Side chains at the interface of a minibinder and a pentapeptide repeat protein

The target is a pentapeptide repeat-containing protein from Salmonella enterica, possibly a single domain of it. The site combines a helix near its amino terminus, the loop that follows, and a spread of mostly loop residues further along the chain.

Target sequence: MNSADLSKILEEHKVWITSMRESGSRANLRDANLRDANLCGANLCGANLRGANLRDADLRDANLCGADLRGADLRGANLCGADLRGADLRGADLPDLTFVILGEKYFISITNGEYVRAGCQNHTVEEWRKYSKQEIAEMDGRKALKFYPRLLDIIDFYIGKGERPDWLTSKEYADEVTE

The binder is a helical miniprotein of 71 residues.

Starting sequence: GMKELIKRLLPLAKELAKEFGVEHEKVSNMIQALFMEAEDRGEVNEGINEEEIEKTVKEFKKAVEKMLRSQ

Modelled complex:
């Protein structure tokens, strides 16, 4: 698919989103050849990408919330910073070290082994492992503080073990996260 | 029907964008994602009645408010 055709589809899709489906057109990229496509920052919210070839595509910071990605080929794609909340990934081939975890207290995704999203917070693995207690508390208060060790466990499981902030072993932290 | 639900969602998107001081497109994206999920679960379809519309609008409002407050 050439870039001019893709740009027209995405512009119509933006209108479809902001008009609540009354005008424009939902992006129909079903079975589209999007290999190596530049989709950095693209608004693909609710787009039909079923069966699309997205191999090696640049999807950094793309909005894929609610997108239909069933059977899509995303091998080699760069999903760093992408938002996959509510995306349908059944049968999709994901890039290496990319995981979407359902059922936790926050939506969690790990993209390309580099970025971890927890709810609306999206940061690198290295950043997540170095946050201060104050910084975590500012994200979502006590709920975030209680969940943070489990988030680090999740990161360790999928990405490999790393260092953790010393304050997690402090009495002050233990007192704050207990009822 | 579906047209009646859509008529309710556009003002909802505008209301929430104004209330939280965020871009209309951002709220529209959130609502569209919820709408697509509800369609996939069979909770929203062409035969949706007025009672189901009221429930859906209320649930989408709560969900979007929660997403916006967690920023």
């Amino acid at each position: 698919m050439n870039s001019a055709d893709l740009s027209k589809i995405l512009e119509e899709h933006k209108v479809w989103i902001t008009s609540m489906r009354e005008s424009g057109s939902r992006a129909n990229l079903r079975d589209a050849n999007l290999r190596d496509a530049n989709l950095c920052g693209a608004n693909l919210c609710g787009a039909n990408l079923r069966g699309a070839n997205l191999r090696d595509a640049d999807l950094r910071d793309a909005n894929l919330c609610g997108a239909d990605l069933r059977g899509a080929d995303l091998r080699g794609a760069n999903l760093c910073g992408a938002d996959l909340r509510g995306a349908d990934l059944r049968g999709a081939d994901l890039p290496d070290l990319t995981f979407v975890i359902l059922g936790e207290k926050y939506f969690i995704s790990i993209t390309n082994g580099e970025y971890v999203r927890a709810g609306c917070q999206n940061h690198t693995v290295e950043e997540w492992r170095k946050y201060s207690k104050q910084e975590i508390a500012e994200m979502d208060g006590r709920k975030a503080l209680k969940f943070y060790p489990r988030l680090l466990d999740i990161i360790d499981f999928y990405i490999g073990k790393g260092e953790r902030p010393d304050w997690l072993t402090s009495k002050e932290y233990a007192d704050e996260v207990t009822e | 029907g579906m047209k009646e639900l859509i008529k309710r969602l556009l003002p909802l998107a505008k209301e929430l964008a104004k209330e939280f001081g965020v871009e209309h497109e951002k709220v529209s994206n959130m609502i569209q994602a919820l709408f697509m999920e509800a369609e996939d679960r069979g909770e929203v379809n062409e035969g949706i009645n007025e009672e189901e519309i009221e429930k859906t609008v209320k649930e989408f409002k709560k969900a979007v408010e929660k997403m916006l407050r967690s920023q």

The binder's second helix initially lies against target residues from Lys14 to Arg21 and reaches Asn43 and Gly46, while its first helix meets the target's Met20. Each trial makes substitutions in the best binder so far, called the template, and is compared with it. All structures and effects on binding here are a computer model's plausible estimates, and none has been measured.

The first trial changes Glu25 to Trp in the binder's second helix, and predicted affinity falls sharply. The glutamate forms a salt bridge with the target's Lys14, hydrogen bonds to Asn43 and rests against Thr18. The variant cannot be placed reliably, but a bulky, neutral ring presumably forfeits that charge pairing.

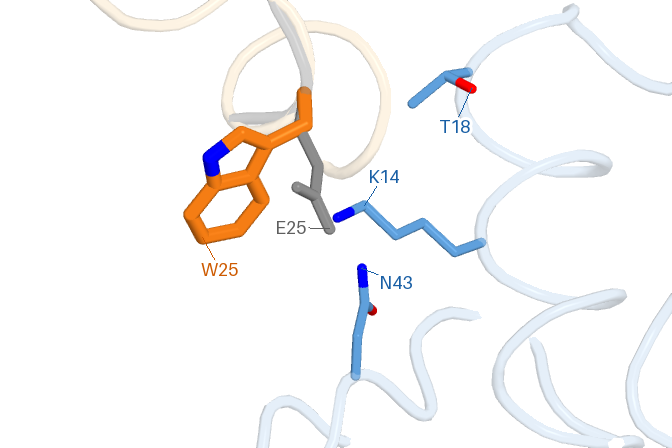
Glu25 to Trp overlaid on the template's pose, with the old side chain gray, the new one orange, and target Lys14, Thr18 and Asn43 blue. The close-ups each come from a single predicted structure, whose polar contacts are dashed; the text counts only contacts that most of the models share.

Further along that helix, Phe35 to Tyr is predicted to be deleterious. The phenylalanine lies against the target's Arg21. Tyrosine adds only a hydroxyl, yet the binder's position becomes uncertain, so the contacts offer no explanation.

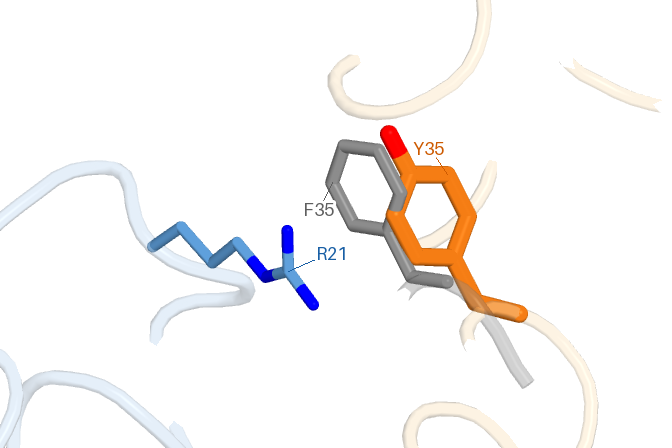
Phe35 to Tyr beside target Arg21.

With Ser28 to Phe, also in the second helix, predicted affinity is much lower. The small serine sits against the target's Ile17 and Thr18. No dependable arrangement emerges for the variant, and a likely reason is that the ring has no room between the two helices.

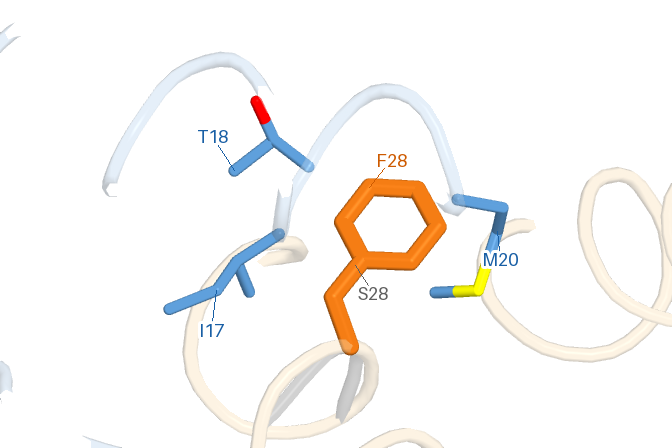
Ser28 to Phe overlaid on the template's pose, near target Ile17, Thr18 and Met20.

The next trial pairs Leu9 to Met in the first helix with Met36 to Arg in the second, and the predicted effect is strongly negative. In the template, Leu9 touches the target's Met20, and Met36 its Trp16 and Gly46. The new contacts are uncertain. A positive charge near the target's Arg21 could be unfavorable, though either substitution may be responsible.

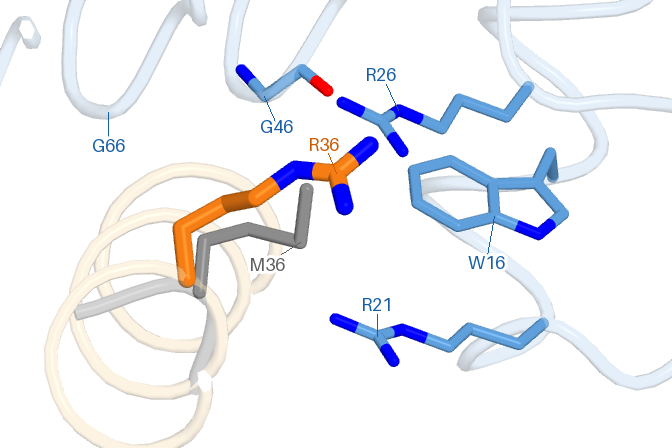
Met36 to Arg overlaid on the template's pose, near target Trp16, Arg21, Arg26 and Gly46.

When Ile6 to Leu in the first helix accompanies Asn29 to Ser in the second, predicted affinity rises sharply. Position 6 stays on the target's Met20 and trades Glu22 for Arg21, while serine keeps the hydrogen bond to the target's Asn43 with a shorter side chain. Elsewhere, binder Met36 gains contact with target Cys45, and binder Glu39 loses its salt bridge to target Arg21. The surfaces may fit more snugly, but neither substitution can be credited alone. Both enter the template.

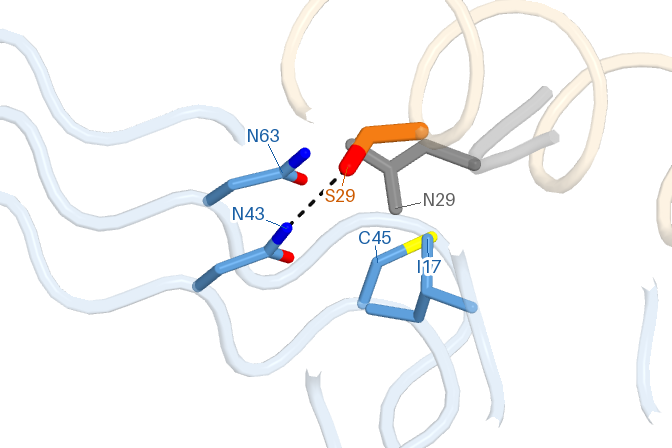
Asn29 to Ser among target Ile17, Asn43, Cys45 and Asn63.

Combining Leu10 to Ile in the first helix with Met36 to Thr gives lower predicted affinity. Isoleucine keeps the target's Met20 but loses Ser19. Threonine hydrogen bonds to the target's Arg21, giving up methionine's reach across Trp16, Cys45, Gly46 and Gly66. The new bond may be poor compensation for that packing, and the template stays as it is.

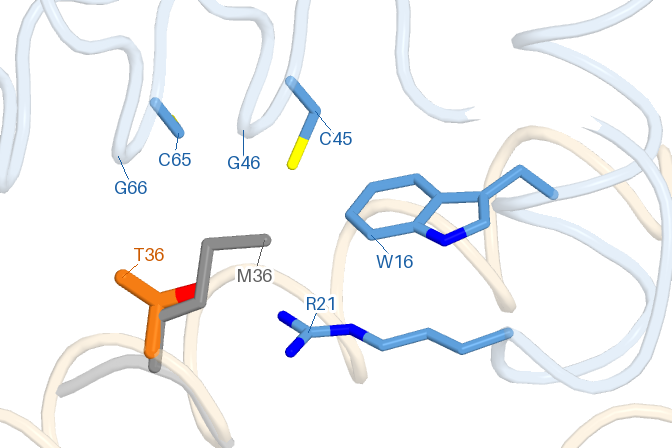
Met36 to Thr with target Trp16, Arg21, Cys45, Gly46 and Gly66.

In the third helix, Met67 to Glu is predicted to be beneficial. Glutamate retains methionine's contact with the target's Cys120 and adds a salt bridge to Arg85. That attraction apparently outweighs the nearby negative charge of the target's Asp83, and Glu67 is carried forward.

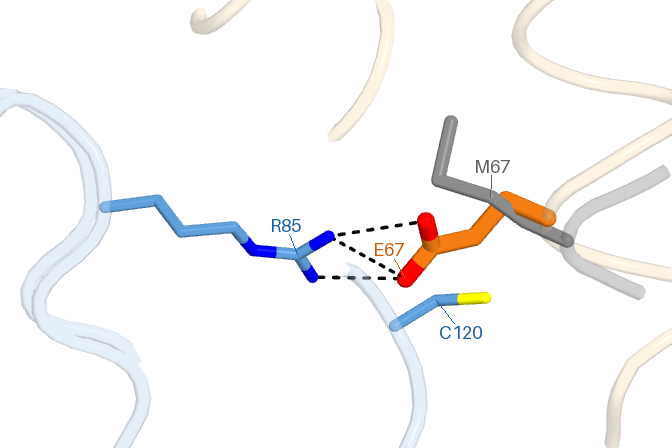
Met67 to Glu beside target Arg85 and Cys120.

Near the end of the same helix, Ser70 to Leu is predicted to be neutral. Serine only grazes the target's Cys120 and Gln121, whereas leucine settles against Cys120 and a backbone hydrogen bond forms to Gln121. Contacts so close to a potentially mobile chain end may be worth little. The template keeps Ser70.

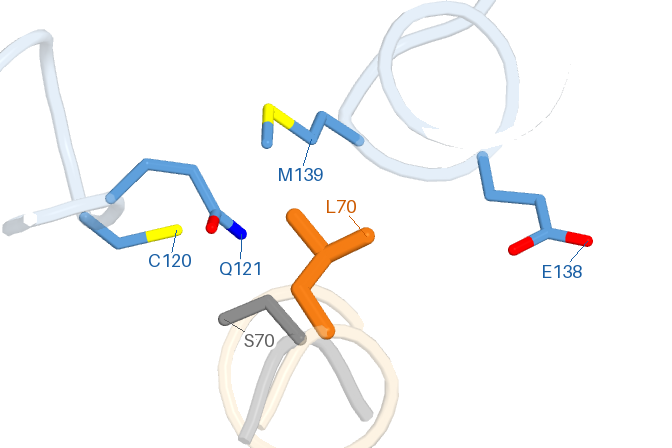
Ser70 to Leu near target Cys120, Gln121, Glu138 and Met139.

For Leu10 to Ser together with Glu25 to Tyr, predicted affinity is far lower. Serine hardly reaches the target's Met20, where leucine covers both it and Ser19. Tyrosine still lies against the target's Lys14, Thr18 and Asn43, but without the salt bridge or hydrogen bond. Both the nonpolar and the polar losses could matter, and neither substitution is kept.

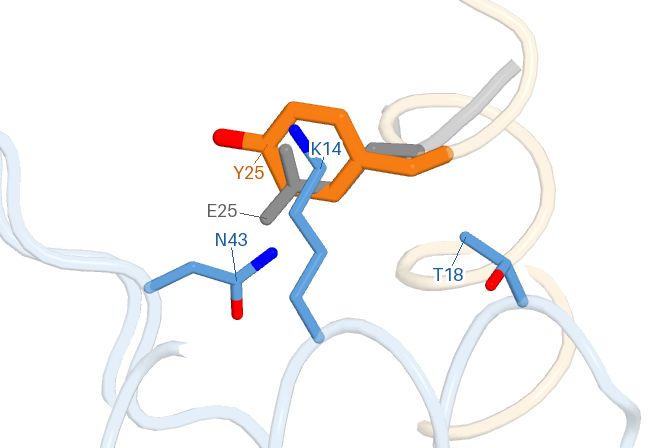
Glu25 to Tyr with target Lys14, Thr18 and Asn43.

Phe35 to Ile and Glu67 to Asp come next, and their predicted effect is negative. Isoleucine only brushes the target's Arg21, which the flat ring covers well. Aspartate preserves the salt bridge to the target's Arg85 but loses Cys120. Shorter reach at either position may explain the result, despite some new contacts elsewhere, and the template is unchanged.

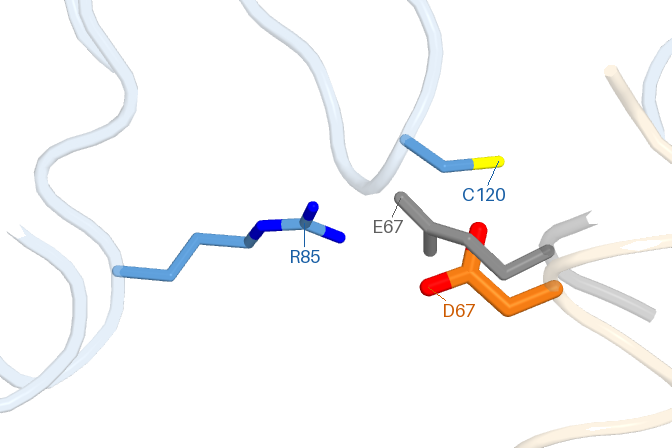
Glu67 to Asp beside target Arg85 and Cys120.

Gln32 to Phe in the second helix, with Lys66 to Asn in the third, leaves predicted affinity about the same. Glutamine hydrogen bonds to the target's Arg21 and the backbone of Ile17, while phenylalanine instead spreads over Trp16, Ile17, Met20 and Arg21. Asparagine gives up lysine's salt bridge to the target's Asp140. Added packing may offset the lost polar bonds. The pair is not adopted.

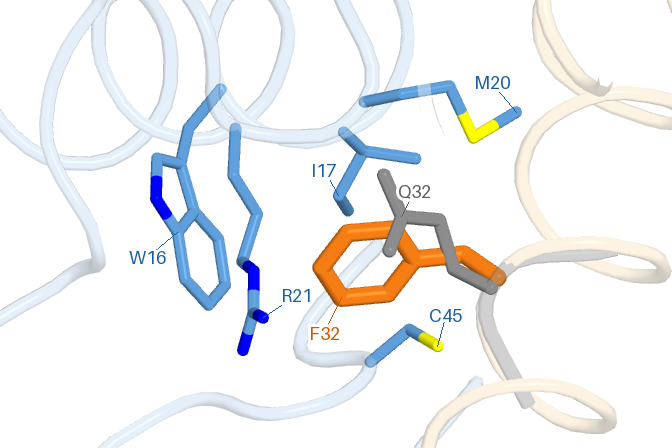
Gln32 to Phe among target Trp16, Ile17, Met20 and Arg21.

With Ser28 to Ala and Ala33 to Phe, both in the second helix, predicted affinity is higher. Position 28 remains small and stays against the target's Ile17 and Thr18. At position 33, alanine scarcely meets the target's Cys45 and Cys65, whereas phenylalanine extends across Cys65, Gly66, Arg85 and Gly86. Glycines leave the backbone exposed, which plausibly suits a flat ring, although the trial does not separate the two substitutions. Both join the template.

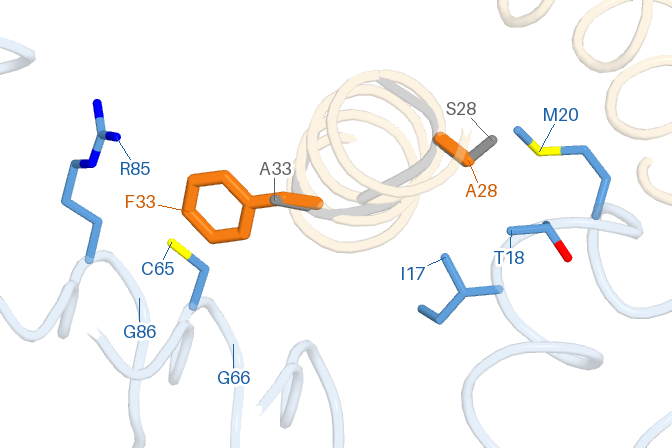
Ala33 to Phe and Ser28 to Ala with target Ile17, Thr18, Cys65, Gly66, Arg85 and Gly86.

Leu10 to Met plus Phe35 to Gln is predicted to be deleterious. Methionine keeps leucine's contacts with the target's Ser19 and Met20, but glutamine makes only glancing contact with Arg21. The binder's Leu6 also leaves that arginine, and its Gln32 loses the bond to the target backbone, though its Glu39 regains a salt bridge. Looser packing around the arginine is a possible cause, and the pair is set aside.

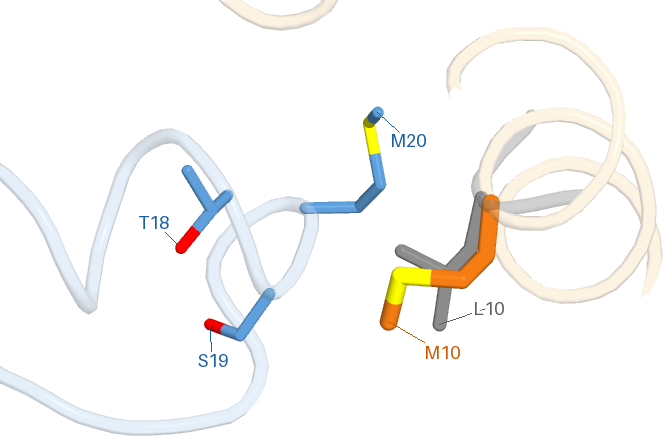
Leu10 to Met near target Thr18, Ser19 and Met20.

After Glu25 to Lys and Phe33 to Met, predicted affinity falls steeply. The model finds no trustworthy placement for this binder. Judging from the template, lysine would face the like charge of the target's Lys14, and methionine would remove the ring lying over its Gly66 and Gly86. Neither is retained.

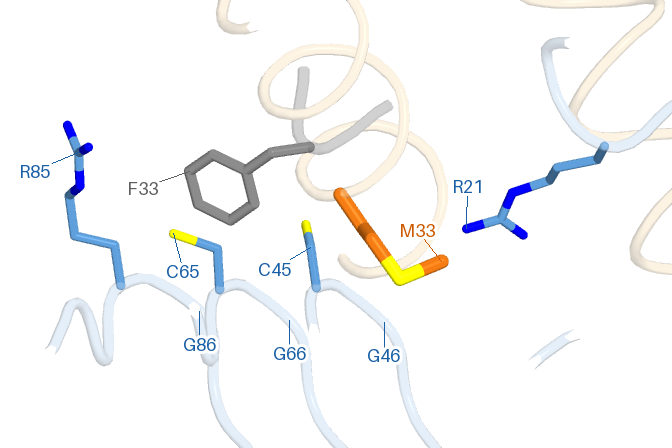
Phe33 to Met with target Cys65, Gly66, Arg85 and Gly86.

Ile31 to His in the second helix, made alongside Glu67 to Leu, has a negative predicted effect. Histidine still touches the target's Met20, though it is a more polar partner than isoleucine. Leucine holds neither Arg85 nor Cys120 on the target, and binder Lys66 loses its salt bridge to target Asp140. A loosened third helix may contribute, and the template stands.

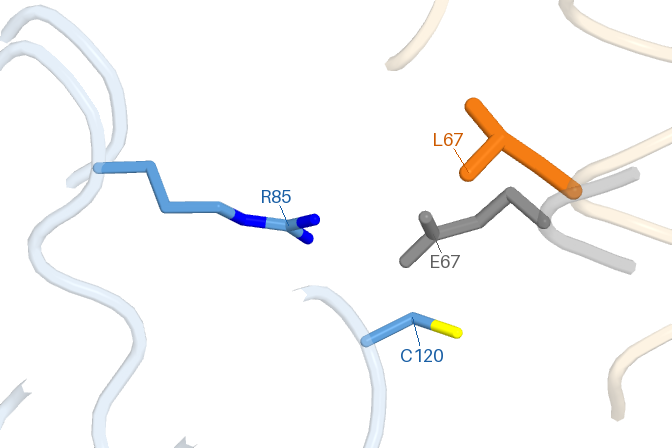
Glu67 to Leu beside target Arg85 and Cys120.

The best design overall carries Ile6 to Leu, Ser28 to Ala, Asn29 to Ser, Ala33 to Phe and Met67 to Glu. Its predicted affinity is far higher than that of the starting binder, and its interface is modelled with confidence.

Final sequence: GMKELLKRLLPLAKELAKEFGVEHEKVASMIQFLFMEAEDRGEVNEGINEEEIEKTVKEFKKAVEKELRSQ

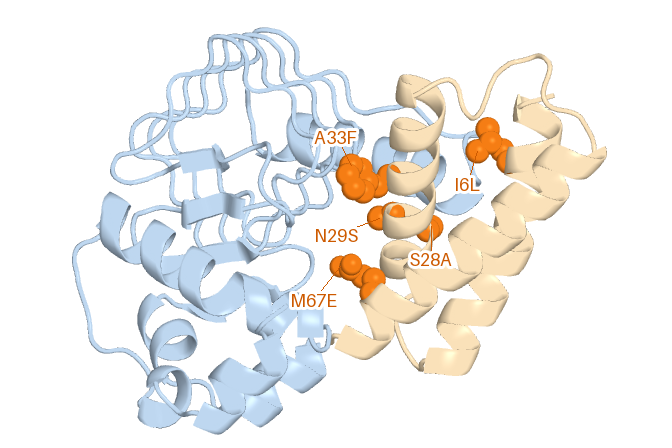
The final complex, with the target pale blue, the binder pale orange and the side chains that differ from the start as orange spheres.

The predictions favor a binder whose second helix carries most of the interface. That means glutamate at 25 for the target's Lys14 and Asn43, a small residue at 28, and phenylalanine at 35 against the target's Arg21. In the third helix, they favor glutamate at 67, which reaches both Arg85 and Cys120 on the target. Paired trials give less direct support to leucines at 6 and 10 and isoleucine at 31 around the target's Met20, a short hydrogen-bonding side chain at 29, an aromatic ring at 33 and methionine at 36.

Binder position 70 appears tolerant, as do 32 and 66 when changed together. The predictions argue against bulk at 28, losing the negative charge at 25 or 67, and replacing the phenylalanine at 35, even with tyrosine.